User: The target is the uDENN domain of human DENN domain-containing protein 10.

Target sequence: MAAAEVADTQLMLGVGLIEKDTNGEVLWVWCYPSTTATLRNLLLRKCCLTDENKLLHPFVFGQYRRTWFYITTIEVPDSSILKKVTHFSIVLTAKDFNPEKYAAFTRILCRMYLKHGSPVKMMESYIAVLTKGICQSEEN

Starting antibody Fv, numbered sequentially along each chain: VH: QVQLVQSGAEVKKPGSSVKVSCKASGYTFTLSTIHWVRQAPGQGLEWIGVIAPFNGEIAYNQKFKGRATITADKSTSTAYMELSSLRSEDTAVYYCARPPPFPPRYNFALDVWGQGTLVTVSS VL: QIQLTQSPSSLSASVGDRVTITCSASSSINGLYWYQQKPGKAPKAWIYKASNLQSGVPSRFSGSGSGTDYTLTISSLQPEDFATYYCQQDYSEPETFGGGTKVEIK

Backbone model:
Amino acid sequence: MAAAEVADTQLMLGVGLIEKDTNGEVLWVWCYPSTTATLRNLLLRKCCLTDENKLLHPFVFGQYRRTWFYITTIEVPDSSILKKVTHFSIVLTAKDFNPEKYAAFTRILCRMYLKHGSPVKMMESYIAVLTKGICQSEEN
Amino acid sequence: QVQLVQSGAEVKKPGSSVKVSCKASGYTFTLSTIHWVRQAPGQGLEWIGVIAPFNGEIAYNQKFKGRATITADKSTSTAYMELSSLRSEDTAVYYCARPPPFPPRYNFALDVWGQGTLVTVSS
Amino acid sequence: QIQLTQSPSSLSASVGDRVTITCSASSSINGLYWYQQKPGKAPKAWIYKASNLQSGVPSRFSGSGSGTDYTLTISSLQPEDFATYYCQQDYSEPETFGGGTKVEIK
Repeated sequence: MAAAEVADTQLMLGVGLIEKDTNGEVLWVWCYPSTTATLRNLLLRKCCLTDENKLLHPFVFGQYRRTWFYITTIEVPDSSILKKVTHFSIVLTAKDFNPEKYAAFTRILCRMYLKHGSPVKMMESYIAVLTKGICQSEEN
Repeated sequence: QVQLVQSGAEVKKPGSSVKVSCKASGYTFTLSTIHWVRQAPGQGLEWIGVIAPFNGEIAYNQKFKGRATITADKSTSTAYMELSSLRSEDTAVYYCARPPPFPPRYNFALDVWGQGTLVTVSS
Repeated sequence: QIQLTQSPSSLSASVGDRVTITCSASSSINGLYWYQQKPGKAPKAWIYKASNLQSGVPSRFSGSGSGTDYTLTISSLQPEDFATYYCQQDYSEPETFGGGTKVEIK
């Protein structure tokens, strides 16, 4: 029996990283897959890192067309290996509405990024979940 | 090897349509956008639009809205750009291009370009 | 729509010259891309996010700028550098290119 191609059954569409540096600049660091400038800029606004009134939203979500987005934002502690970064946001896009699940998953990705300082390590965790659903939080 | 291979040159009459194809190979098609950019003879680069195959999102330069149609076929890893109601000023080389599907930090540049498709519109 | 204005539109220079090309955006952007194009060829990505060289780009090239004003500099022009250079922004759709700067041999 020939191996059937896996149908597009994955609910997660993409993941990305936005940083706010010590100069207050908010930039997309990395985005997988690449996407349009419109979606990148929408998500950059939704992370609320450009607001100087200091209101931090640790988790936000919403819908753009048929895509749900989930954004977890972390204030970087002074002891972190991430130098010159004051805040970052992990952005996840998905086909489905599940804020509890995706809040938990983006917290895992945030911990990985804080621990390693590496978008590559964060991507490895995302891919592991995408293909096998095996990546769980140590808190779970 | 990562490649974008475009369909061949075309000669068209004013008022007709052209559909240019762009076949991707050497990477997973849904991991990057496909942009369409044209260049009239002796002129600069002009962005036409973009498609994200993974979610079907499309954006057009409003100059071409109503005349340009960008599509993608995931099963063949091919993007298409169709331009209707052709005029002589649409004579140009049409390129497809993509940013890296797994970019280095901050790198969203169009790093792979097709060879270009010359479309000549003449009466 | 964000307009990118390149200056000059063309220049003539000799091998060994220092060349500076500017790109001004009509509103603030958070980084800019540069492309090199030789006649009959597709553009090549050259500089990303204002100042970062693409792989294989010689160190005589540099870029700088932020907000609305950006530059590309060639510290000592070489024969293979005679080309047209375009800036590009991907901050806002429609994505736009500058008008190009043609660098010609004097």

Advisor: The structures and binding outcomes discussed here are all computed predictions, not measurements.

User: What happens with heavy P99I and P100S plus light E95Y?

Advisor: Predicted binding is about the same, so the starting design remains the baseline. Light Glu95 only grazes target Ala37, whereas tyrosine packs against it and hydrogen-bonds to its backbone. Heavy Ile99 and Ser100 add no firm contact, and heavy Pro103 leaves target Trp30, so gains and losses may cancel.

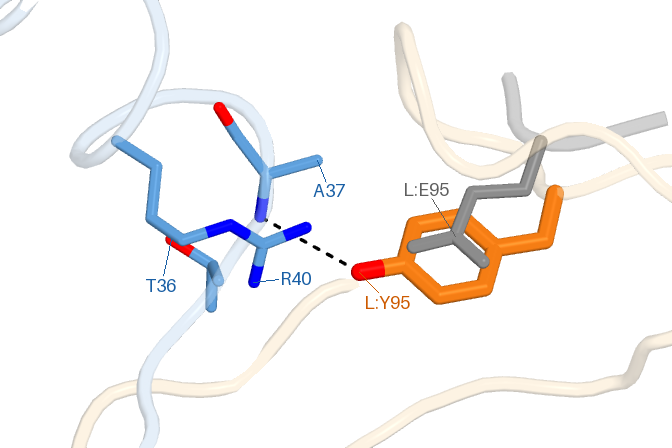
Light E95Y near target Thr36, Ala37 and Arg40, with the old side chain gray, the new one orange and the target blue. These views use one predicted model apiece and draw its polar contacts as dashes; the text counts only contacts that most of the models share.

User: And heavy E57D with light D90N?

Advisor: This design is predicted to bind slightly better and becomes the baseline. In CDR-H2, the shorter Asp57 forms a salt bridge with target Arg65, which glutamate only brushes. Neutral light Asn90 loses the salt bridge to target Arg40 but keeps the backbone hydrogen bond. Neither substitution can be credited alone.

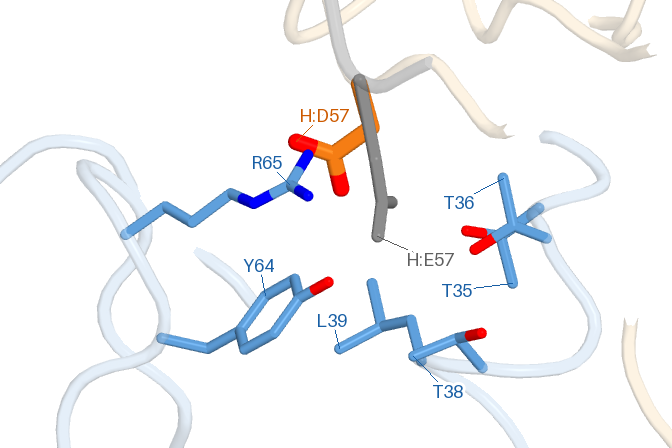
Heavy E57D near target Thr36, Tyr64 and Arg65.

User: What about heavy P99I with light E95Y?

Advisor: The pair is predicted to bind far worse and is dropped. The antibody shifts: heavy Ile99 lacks proline's packing against target Ser34, light Tyr95 makes only glancing contacts, and heavy Leu31 loses its hold on target Tyr32, Pro33 and Ser34. Removing a rigid proline may unsettle CDR-H3 in this background.

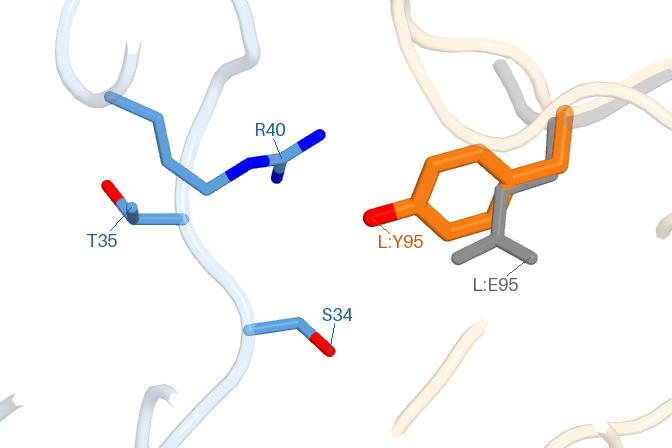
Light E95Y near target Ser34, Thr35 and Arg40, with the old binder overlaid on the new pose.

User: What does heavy A109T do?

Advisor: It leaves predicted binding essentially unchanged and is not kept. Neither side chain at this CDR-H3 position holds a contact with the target, so the added hydroxyl apparently finds no partner there.

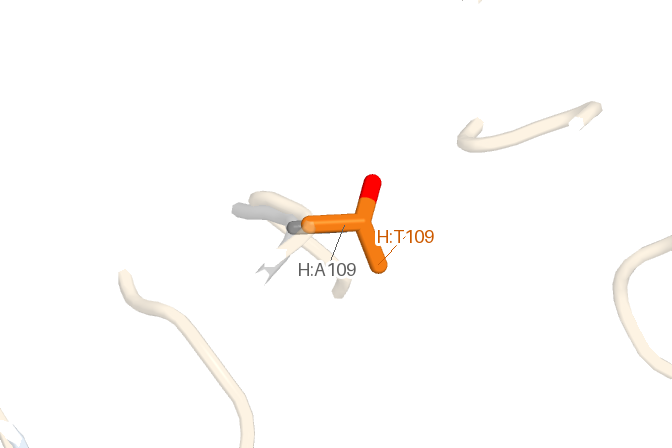
Heavy A109T, with no target residue close enough to draw.

User: How does the step with heavy I58D and light E93L fare?

Advisor: It is predicted to bind far worse, with no reliable placement on the target, and is discarded. Leucine cannot reproduce light Glu93's side-chain hydrogen bonds to target Ala37 and Thr38. That may contribute, but so may the new charge at heavy 58, where isoleucine only skims target Arg65.

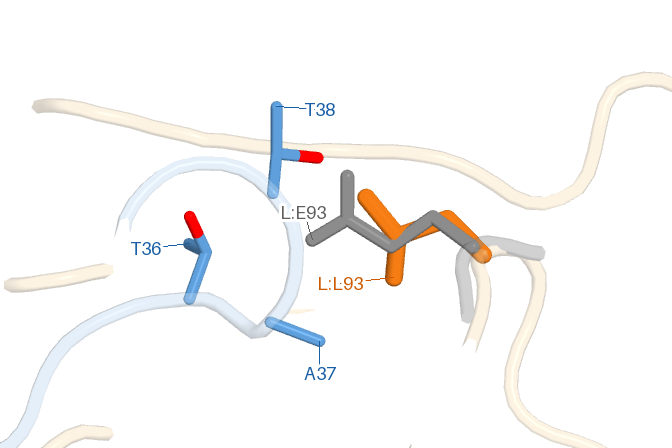
Light E93L near target Thr36, Ala37 and Thr38.

User: And heavy P53L?

Advisor: The design is predicted to bind better, and the substitution joins the baseline. Neither residue at this CDR-H2 position steadily contacts the target, suggesting an indirect effect through loop shape. Around target Ser34, heavy Thr33 gains packing and heavy Pro100 a backbone hydrogen bond, while hydrogen bonds from heavy Ser32 and Thr33 disappear.

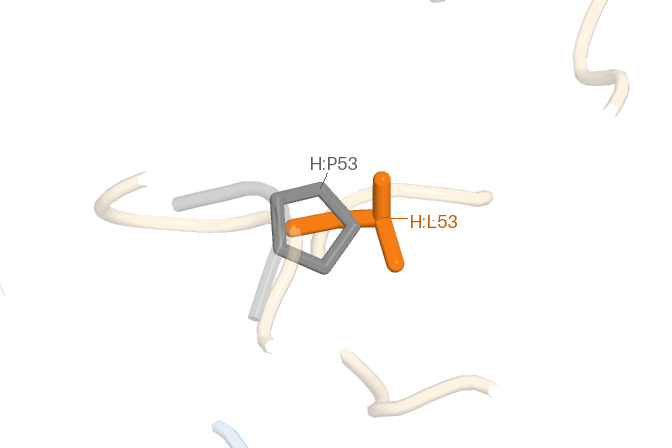
Heavy P53L, with no target residue close enough to draw.

User: What comes of heavy F102W?

Advisor: Binding is predicted to be similar, and the baseline stands. The larger ring keeps target Tyr32 and reaches Met123 and Ile127. Heavy Arg105 loses its salt bridge to target Glu19, perhaps offsetting the extra hydrophobic packing.

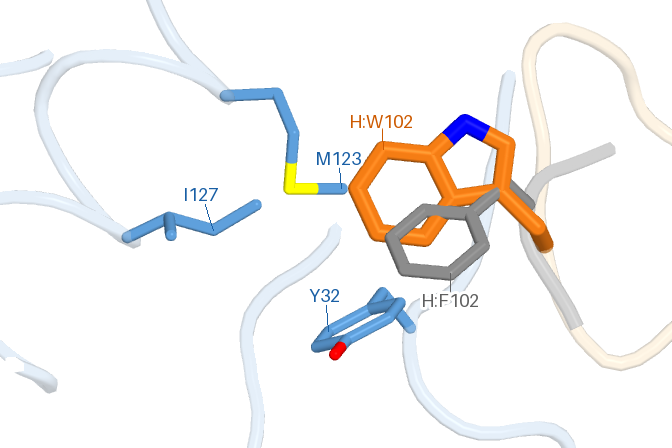
Heavy F102W near target Tyr32, Met123 and Ile127.

User: And heavy P99I with light G31S and S92D?

Advisor: Predicted binding hardly moves, so none is kept. Heavy Ile99 turns a faint contact with target Ser34 into packing and a backbone hydrogen bond, but heavy Leu31 and Pro100 lose their bonds to that serine. The light substitutions add no contact.

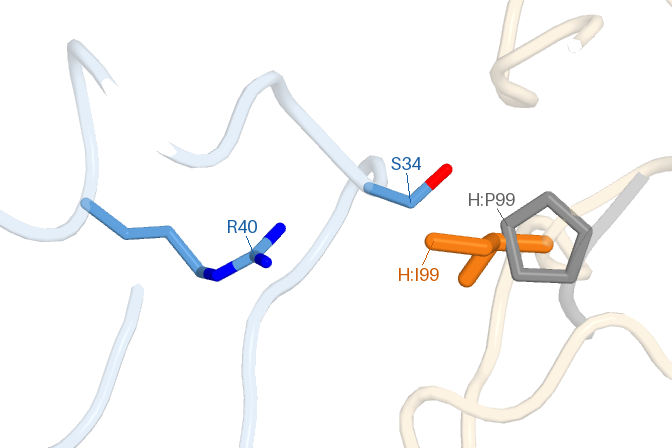
Heavy P99I near target Ser34 and Arg40.

User: How about heavy P103A with light S92D and E95Y?

Advisor: This step is predicted to bind about equally well and is set aside. Heavy Ala103, which unlike proline has a backbone NH, bonds to the backbone of target Cys31. Light Asp92 hydrogen-bonds to target Asn41 and light Tyr95 meets target Ala37, but heavy Arg105 loses its salt bridge.

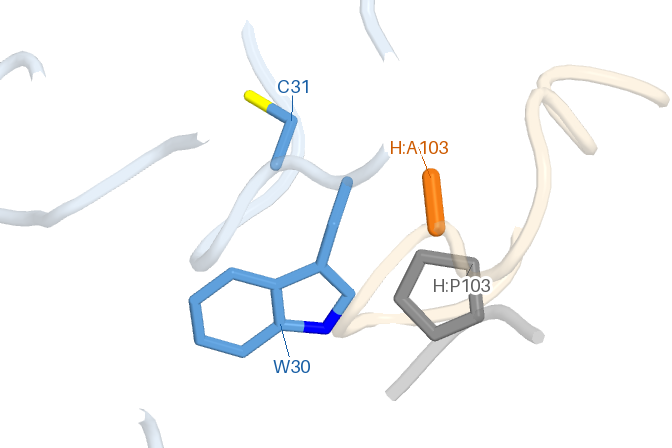
Heavy P103A near target Trp30 and Cys31.

User: What about heavy L31D, A52R and Y106M?

Advisor: The design is predicted to bind far worse, has no dependable pose and is dropped. In the baseline, heavy Leu31 rests against target Tyr32 and Pro33, and heavy Tyr106 lies along the target strand from Leu27 to Val29. Aspartate and methionine may disrupt that packing, while arginine may crowd target Thr35 and Thr36.

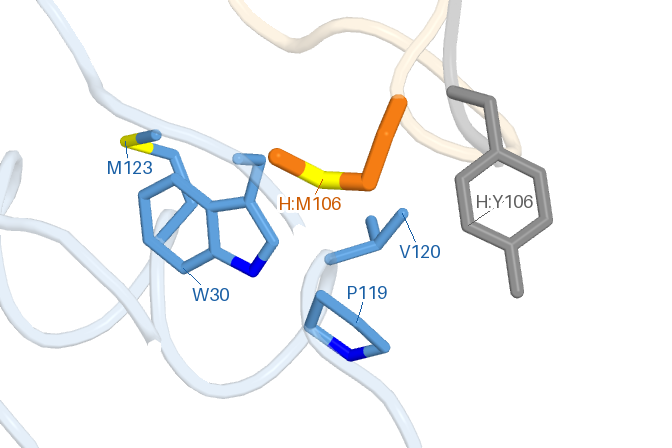
Heavy Y106M near target Trp30, Pro119 and Met123, with the old binder overlaid on the new pose.

User: And heavy P99I with A109T?

Advisor: Predicted binding is worse, so the baseline stays. Heavy Ile99 engages target Ser34 more closely than proline, but heavy Leu31 and Pro100 lose their bonds to it, and heavy Tyr106 leaves target Leu27. Heavy Thr109 offers no contact in return.

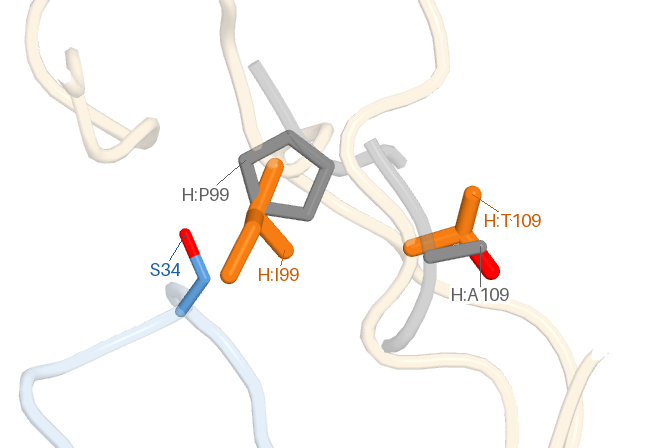
Heavy P99I and A109T with target Ser34.

User: What do heavy D57E and F102M with light N30F do?

Advisor: They are predicted to bind worse and are not kept. Heavy Met102 adds target Met123 and light Phe30 settles against target Leu27. However, heavy Glu57 trades the salt bridge with target Arg65 for hydrogen bonds to Thr36 and Tyr64, suggesting that the shorter acid fits better.

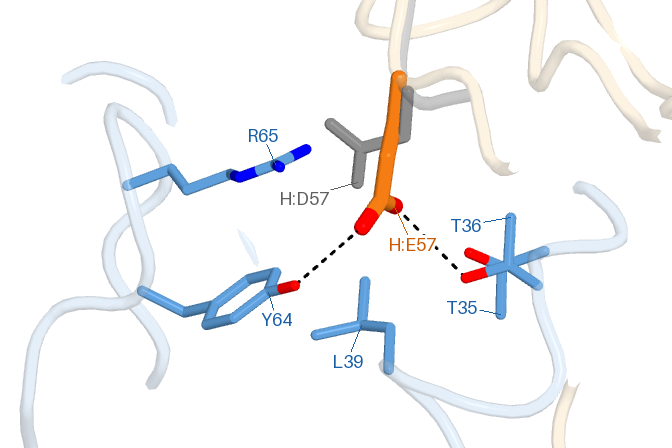
Heavy D57E near target Thr36, Tyr64 and Arg65.

User: And heavy P99I and P103A with light E95Y?

Advisor: This combination is predicted to bind better and becomes the baseline. Heavy Ile99 gains packing and a backbone hydrogen bond at target Ser34, and this time heavy Leu31 keeps its bond there and adds another. Light Tyr95 gains packing against target Ala37. Heavy Ala103 has no lasting contact, but may help the loop accommodate Ile99.

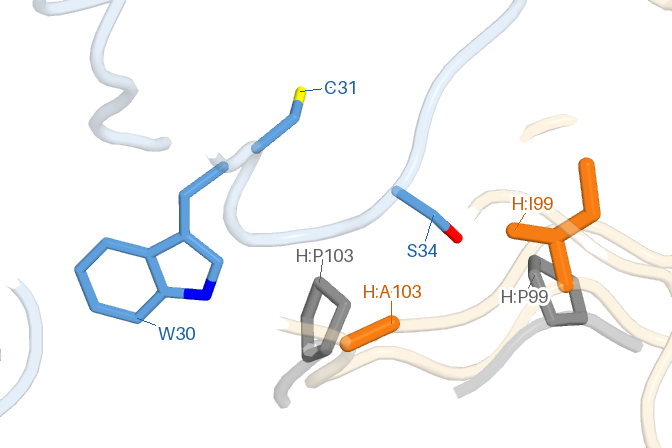
Heavy P99I and P103A with target Trp30, Cys31 and Ser34.

User: How about heavy P100S and A103P with light N90D?

Advisor: The result is predicted to bind worse and is dropped. Light Asp90 regains the salt bridge to target Arg40, and heavy Pro103 meets target Trp30. Losses elsewhere may outweigh these: heavy Leu31 gives up a bond to target Ser34, and heavy Phe108 leaves target Arg40.

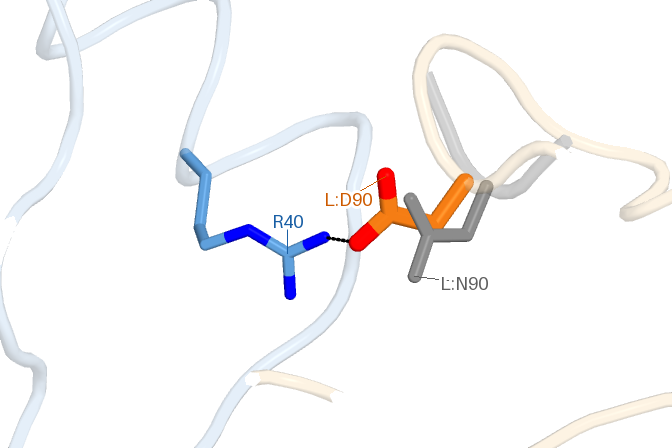
Light N90D near target Arg40.

User: What does light E93D do?

Advisor: It is predicted to bind worse, so glutamate stays. Aspartate still bonds to target Thr38 but loses the packing on Thr36 and the bond to Ala37's backbone. Heavy Leu31 also loses its bonds to target Ser34. With charge unchanged, reach seems to matter.

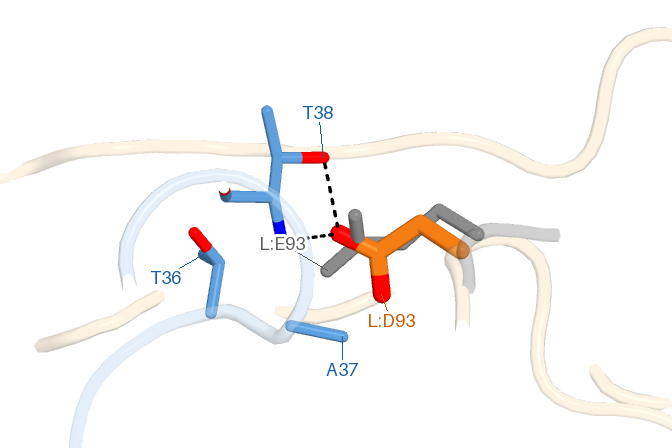
Light E93D near target Thr36, Ala37 and Thr38.

User: And heavy L31F and A103I with light S92V?

Advisor: Worse binding is predicted, and the baseline holds. Heavy Phe31 and light Val92 repeat their predecessors' contacts. Heavy Ile103 newly packs against target Trp30, Tyr32 and Met123, but heavy Tyr106 loses its backbone bond to target Val29, so the added bulk may displace the loop.

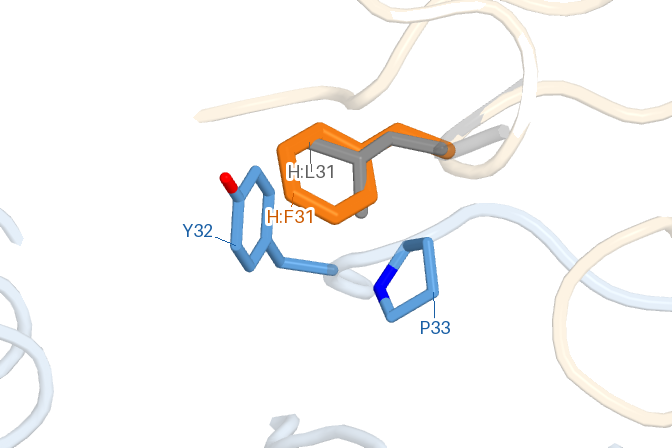
Heavy L31F near target Tyr32 and Pro33.

User: What about heavy F54V with F102A?

Advisor: The prediction is about level, and neither is kept. Heavy Val54 retains target Leu13 and Pro33 but misses Thr35, while heavy Ala102 loses most contact with target Trp30 and Tyr32. The contacts do not clearly explain why losing two rings costs so little.

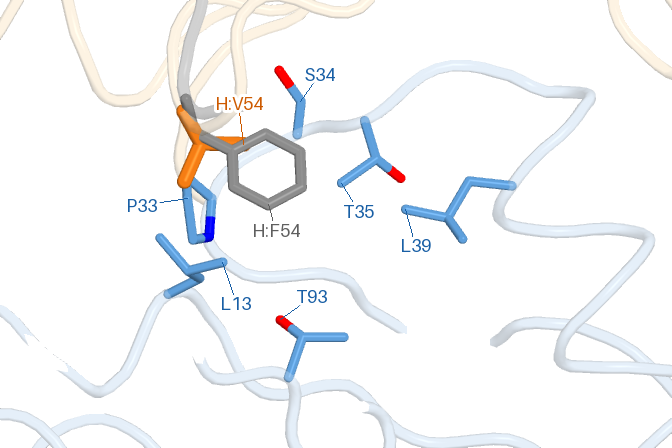
Heavy F54V near target Leu13, Pro33 and Thr35.

User: And heavy P100S and A103P with light Y95L?

Advisor: Predicted binding is much the same, leaving the baseline in place. Heavy Ser100 gains a backbone bond to target Ser34, and heavy Pro103 packs against target Trp30 and Met123. In exchange, light Leu95 only grazes target Ala37, and heavy Leu31, Thr33 and Ile99 each lose an interaction with target Ser34.

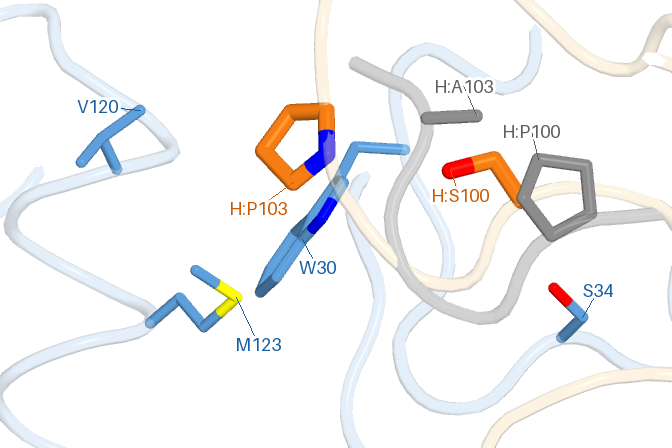
Heavy A103P and P100S with target Trp30, Ser34 and Met123.

User: Which design is best overall?

Advisor: The one carrying heavy P53L, E57D, P99I and P103A with light D90N and E95Y. It is predicted to bind far better than the start, with moderate confidence in the interface.

Final sequence: VH: QVQLVQSGAEVKKPGSSVKVSCKASGYTFTLSTIHWVRQAPGQGLEWIGVIALFNGDIAYNQKFKGRATITADKSTSTAYMELSSLRSEDTAVYYCARIPPFAPRYNFALDVWGQGTLVTVSS VL: QIQLTQSPSSLSASVGDRVTITCSASSSINGLYWYQQKPGKAPKAWIYKASNLQSGVPSRFSGSGSGTDYTLTISSLQPEDFATYYCQQNYSEPYTFGGGTKVEIK

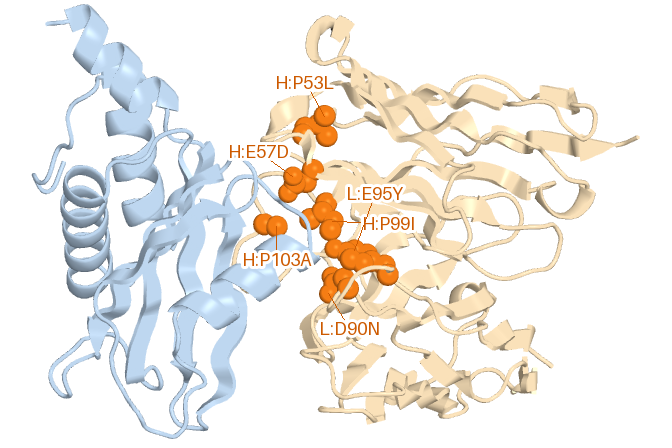
The final complex, with the target pale blue, the binder pale orange and side chains that differ from the start as orange spheres.

User: What does this target want from a binder?

Advisor: The predictions favor backbone hydrogen bonds to target Ser34 from heavy Leu31, Thr33 and Ile99, with aromatic heavy Tyr106 and Phe108 along the neighboring target strand. They favor a short acid at heavy 57 for target Arg65 and a longer one at light 93 for target Ala37 and Thr38. Heavy Leu53 appears to help indirectly, while heavy Ile99, heavy Ala103 and light Tyr95 improve predicted binding as a set.

They disfavor shortening light Glu93 and combinations that dislodge heavy Leu31 or Tyr106. Extra bulk at heavy 102 or 103 adds contacts without a predicted benefit.